# Reading a minibinder interface, swap by swap

The binder covers a largely helical surface of the UPF0178 protein DRP49_07685, from a Spirochaetota bacterium. This surface runs from a stretch rich in glutamates, across a nonpolar patch, to a glycine-containing loop.

Target sequence: MKLWIDGDSCPRKAMDIALKAHGRLGLQVVVVADRELPEVGTSGAEMRLVPHGSGEADNLVVEDSREGDIALTRDFLLGIRLVEKGVTVLNDRGKIWNIRELRERAEEAELMKAIRKGGIAKNSKRSYSTQDSHNFAAALDRLLNSQLIPGESLR

Starting binder, 78 residues: NSDESEEERKERIENLLEAFKELFAKLIKKFKRRGDYKKAEELEKIKEDLEDEVSKHPEDAYEAFRKVRKKLEEYIEQ

The binder meets the target with its N-terminal loop and helices 1 and 3. All structures and outcomes here come from computer prediction, with nothing measured at the bench. Each variant makes one swap in the binder and is compared with the baseline, the best design up to that point.

## 1. R66G

Q: What happens when R66, in binder helix 3, becomes glycine?

A: R66G is computed to be highly unfavorable. The arginine forms a salt bridge with target E107, whereas glycine only grazes target I120 in a changed pose. Losing the charge pair may contribute, as may glycine's tendency to loosen helices.

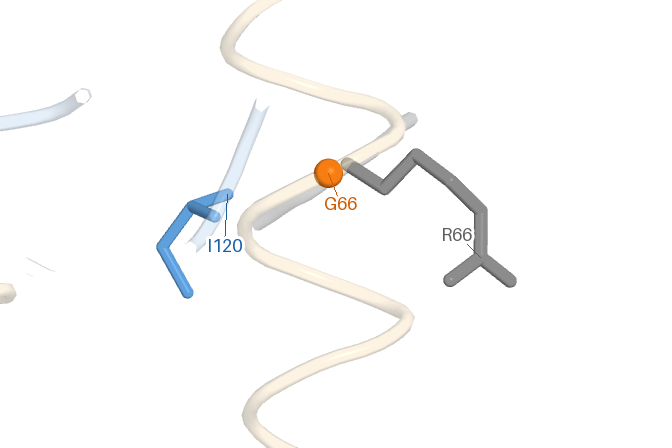
R66G near target I120, with the old side chain in gray, the new one in orange and target residues in blue. In every panel, a dashed line is a polar contact in that particular model; the text goes by what most predictions agree on, which may be fewer bonds.

## 2. L16R

Q: How does arginine compare with L16 in binder helix 1?

A: L16R is far inferior by the score. Leucine rests against target L111 and M112, while arginine lies against target K117 with the binder repositioned. A charged group probably fits poorly on the nonpolar patch.

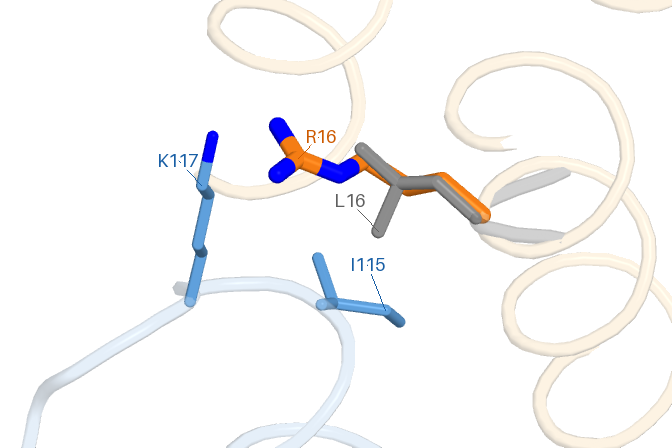
L16R, shown with target I115 and K117.

## 3. S2D

Q: What does aspartate do in place of S2, in the binder's N-terminal loop?

A: S2D is predicted to be tolerated, with no real change. Serine leans on target K95. Aspartate makes a backbone hydrogen bond to that residue and a salt bridge with target R142, yet these bring no net gain. The baseline keeps serine.

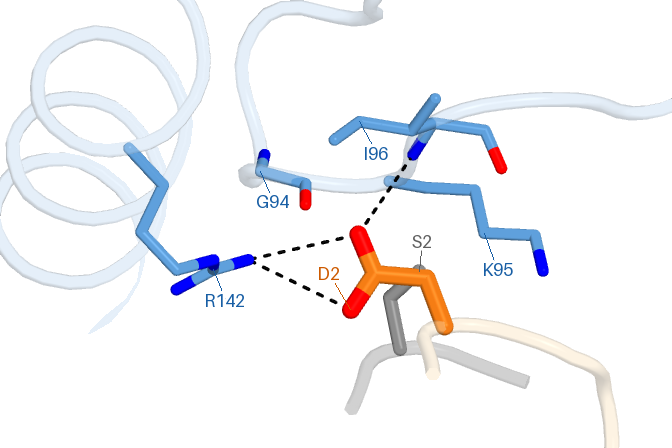
S2D among target G94, K95, I96 and R142.

## 4. S2N

Q: And what does asparagine do at the same position?

A: With S2N, the modelled interaction gets stronger. Asparagine keeps serine's contact with target K95, adds a backbone hydrogen bond to it, and hydrogen-bonds to the backbone of target G94. Its amide can donate hydrogen bonds, unlike aspartate's carboxylate, which may suit this loop. Binder E77 also gains a distant salt bridge with target K117, so the benefit may not be wholly local. S2N joins the baseline.

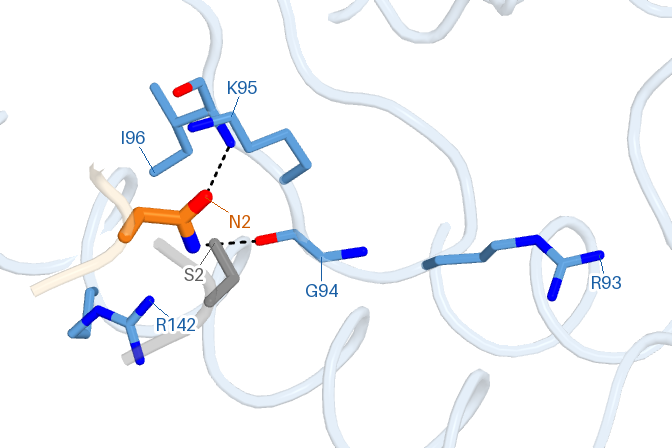
S2N beside target R93, G94, K95, I96 and R142.

## 5. E22Q

Q: What follows when E22, in binder helix 1, becomes neutral glutamine?

A: E22Q is computed to be about neutral. Glutamine retains the contact with target I120 but gives up the salt bridge with target K122. Elsewhere, binder Y62 leaves target L111 and binder E77 loses target K117. These contacts appear dispensable here, though the baseline stays unchanged.

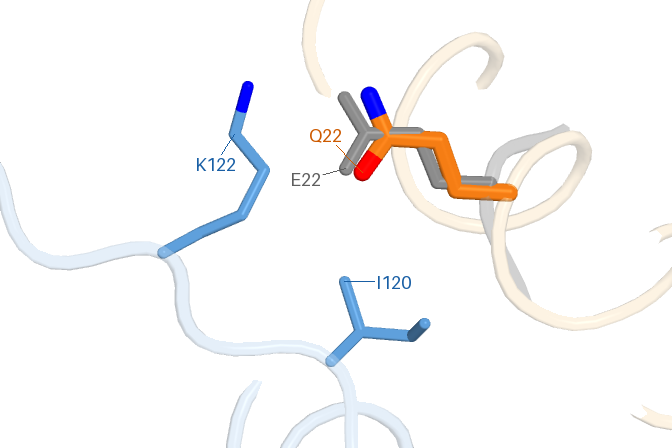
E22Q with target I120 and K122.

## 6. R66Y

Q: How does tyrosine fare in place of binder R66?

A: R66Y is expected to hurt. Arginine lies along target E107 and pairs with its charge, while tyrosine merely brushes target L111. Binder Y62 also loses its contact with L111. Both tyrosine and glycine abandon E107, suggesting that a long, positive side chain suits this spot.

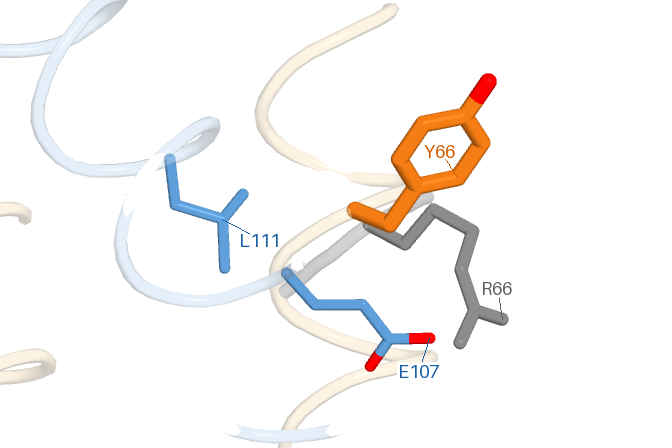
R66Y next to target E107 and L111.

## 7. D3R

Q: Binder loop residue D3 sits near target E101, a like charge. What does arginine do there?

A: D3R is predicted to be damaging. Arginine makes no salt bridge with E101 and only skims target K95. Binder E4 loses its backbone hydrogen bond to E101, and binder Y62 comes away from target L111. Any relief of repulsion may be outweighed by a disturbed loop.

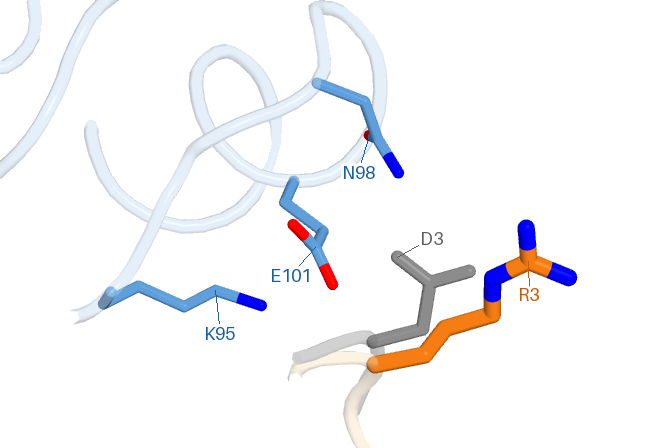
D3R near target K95, N98 and E101.

## 8. D3E

Q: What if binder D3 becomes the longer acid, glutamate?

A: D3E is about level with the baseline by the score. Where aspartate sits close to target E101, glutamate makes faint contact with target K95, N98 and E101. Binder Y62 gains a hydrogen bond to target E108, without net benefit. Either acid seems acceptable, and D3 stays.

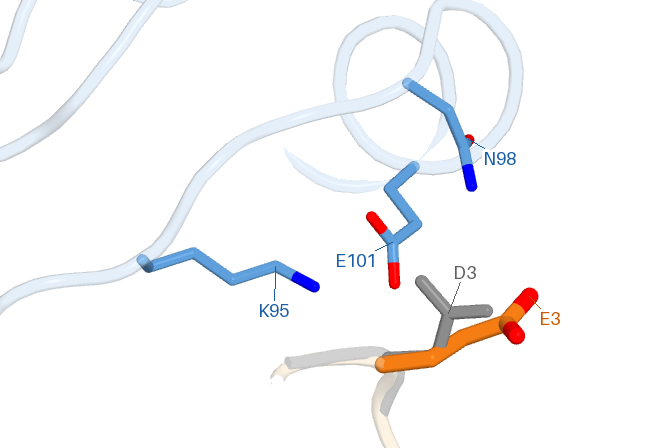
D3E alongside target K95, N98 and E101.

## 9. L16I

Q: What is the effect of replacing binder L16 with its isomer, isoleucine?

A: The modelled interaction gets much weaker with L16I. Isoleucine contacts target E108 instead of L111 and M112. It is similarly nonpolar but branches closer to the backbone, so shape probably matters here as well as hydrophobicity.

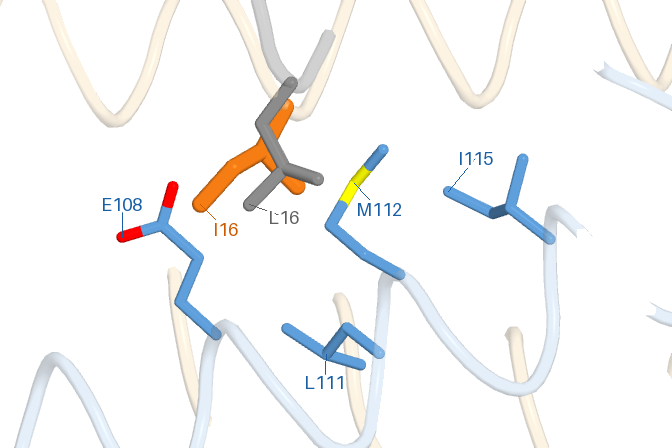
L16I with target E108, L111, M112 and I115.

## 10. E22Y

Q: How does the design respond to tyrosine at binder position 22?

A: E22Y is computed to be very unfavorable. Glutamate contacts target I120 and K122, but the tyrosine variant cannot be placed reliably, so its contacts offer no explanation. Because glutamine is tolerated, the ring's bulk or rigidity is a likelier cause than lost charge.

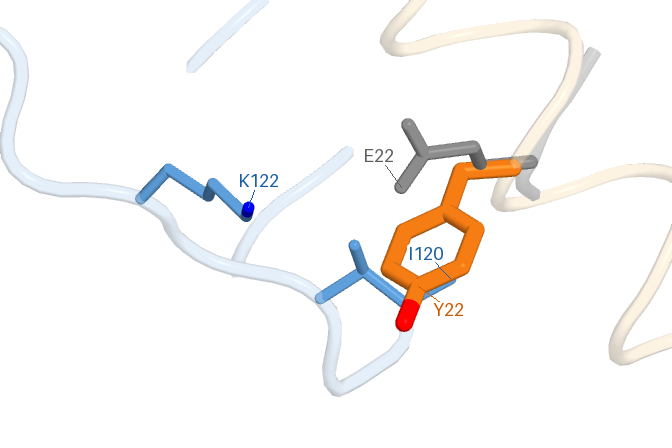
E22Y, drawn with target I120 and K122.

## 11. D3G

Q: What comes of trimming binder D3 to glycine?

A: D3G is inferior by the score. The like charge near target E101 disappears, and glycine has only a glancing contact with target K95. Binder N2 loses its backbone hydrogen bond to K95, and binder Y62 loses target L111. Since arginine also does worse while glutamate holds level, an acid may help organize this loop, though the contacts do not show how.

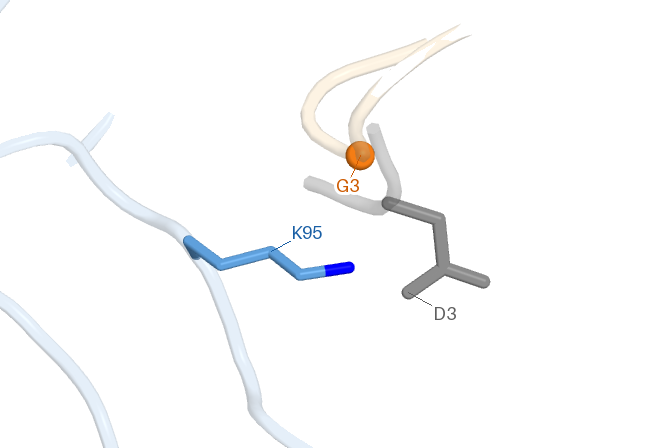
D3G near target K95.

## 12. F20L

Q: What happens when F20, in binder helix 1, becomes leucine?

A: F20L is predicted to be advantageous. Both side chains sit against target L111 and I115, but the surroundings change. Binder L16 adds contact with target E108, while binder R69 gains a salt bridge with target E107 and contact with E110. In exchange, binder A19 leaves target I115, binder Y62 leaves target E108, and binder K26 loses its hydrogen bond to the target G118 backbone. The smaller side chain may let the helices settle more comfortably. F20L is carried forward alongside S2N.

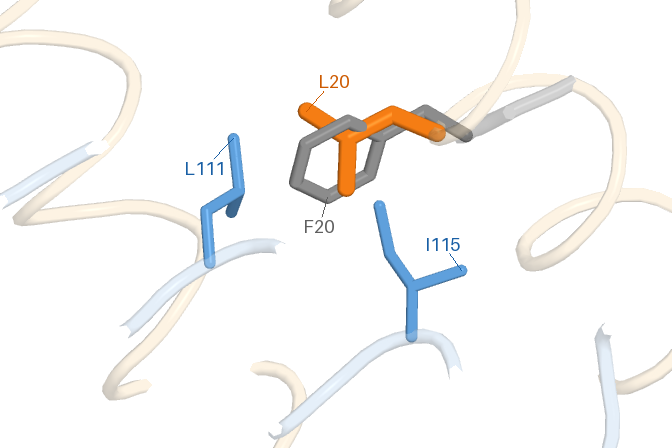
F20L against target L111 and I115.

## 13. R69E

Q: What does reversing the charge of R69, in binder helix 3, do?

A: R69E is expected to hurt badly. Arginine pairs with target E107 and stretches across E110, L111 and A114. In the variant's altered pose, glutamate meets target M112 and A121 and pairs with R116. Repulsion from the target's acids plausibly disfavors the original arrangement.

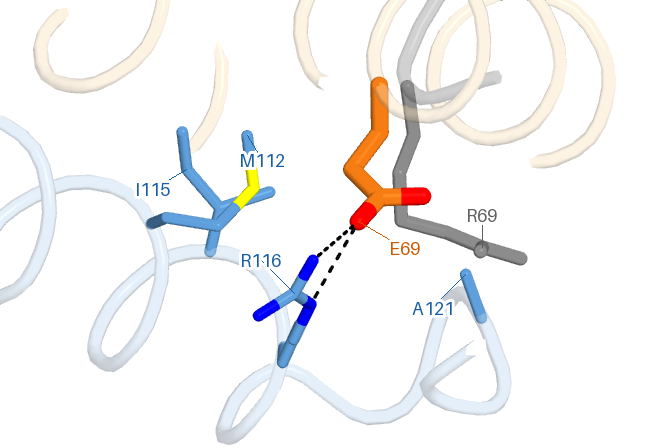
R69E with target M112, I115, R116 and A121.

## 14. E77D

Q: How does shortening E77, in binder helix 3, to aspartate compare?

A: E77D leaves the modelled interaction essentially unchanged. Either acid forms a salt bridge with target K117, so length seems unimportant here. Binder R12 loses its salt bridge with target E104 at no evident cost. The baseline retains E77.

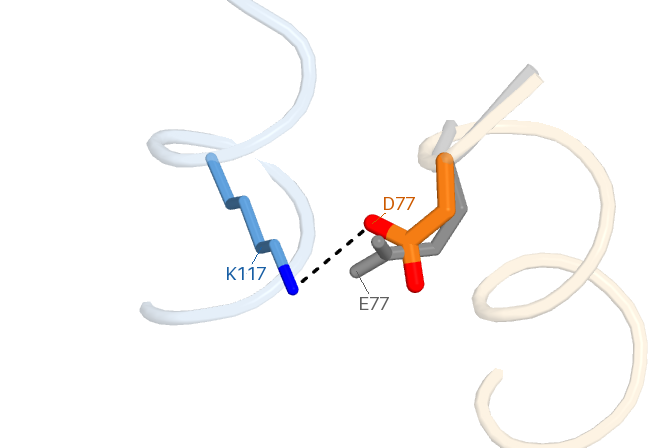
E77D and target K117.

## 15. Y62E

Q: What results from exchanging Y62, in binder helix 3, for glutamate?

A: Y62E is predicted to be severely damaging. Tyrosine lies against target E104 and E107, whereas glutamate finds no lasting partner and the binder docks differently. The swap removes a broad ring and brings negative charge to an acidic surface, and either could contribute.

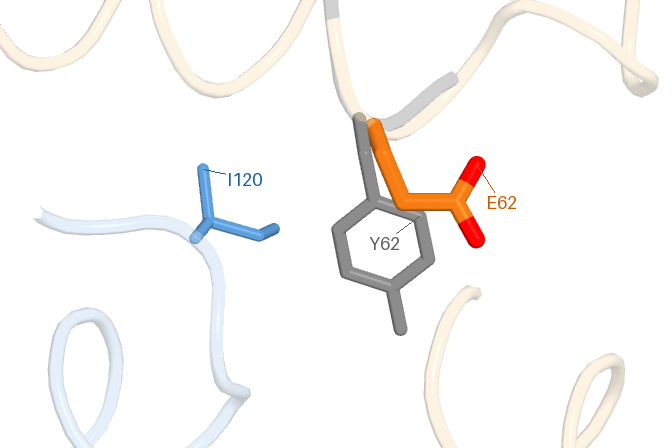
Y62E, shown with target I120.

## 16. L16G

Q: What happens if binder L16 becomes glycine?

A: By the score, L16G is greatly inferior. Leucine spans target E108, L111 and M112, while glycine only skirts target A114, I115, G118 and I120 in a different pose. As with arginine and isoleucine, the likely problem is the loss of leucine's fit, perhaps compounded here by a less stable helix.

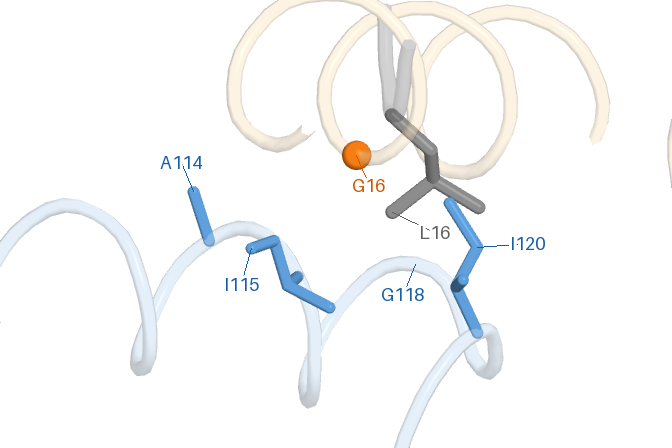
L16G near target A114, I115, G118 and I120.

## What this target wants from a binder

The best design overall combines S2N and F20L. It is far superior to the starting binder by the score, and its interface is predicted with confidence.

Final binder sequence: NNDESEEERKERIENLLEALKELFAKLIKKFKRRGDYKKAEELEKIKEDLEDEVSKHPEDAYEAFRKVRKKLEEYIEQ

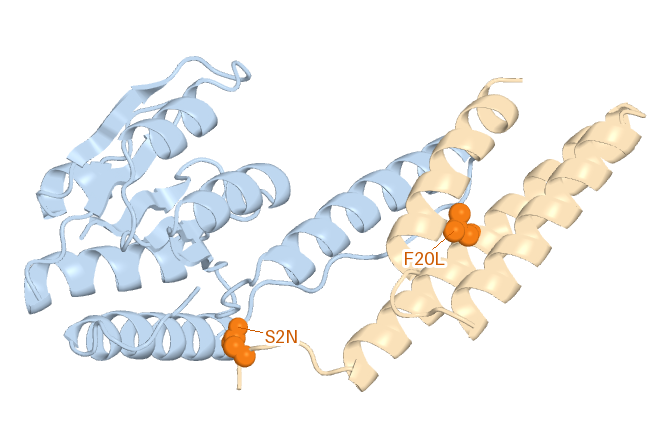
The whole final complex, with the target in pale blue, the binder in pale orange and side chains that differ from the start as orange spheres.

On the target's nonpolar patch of L111, M112 and I115, the predictions favor leucine at binder positions 16 and 20. Binder L23, F65 and I76 extend the nonpolar contact, though none is varied here.

Around target E107, they favor arginine at binder positions 66 and 69 and tyrosine at 62. In the final model, R69 supplies the salt bridge while R66 lies against E107. Binder R9 and R12, also untested, form salt bridges with target E104 and, for R12, E108.

At the edges, the predictions favor asparagine at binder position 2, beside the target's G94 and K95 backbone, and an acid at position 3. Either acid serves at 77, and glutamate or glutamine at 22.

They argue against acids at binder positions 62 and 69, tyrosine at 22 or 66, glycine at 3, 16 or 66, arginine at 3 or 16, and even the conservative isoleucine at 16.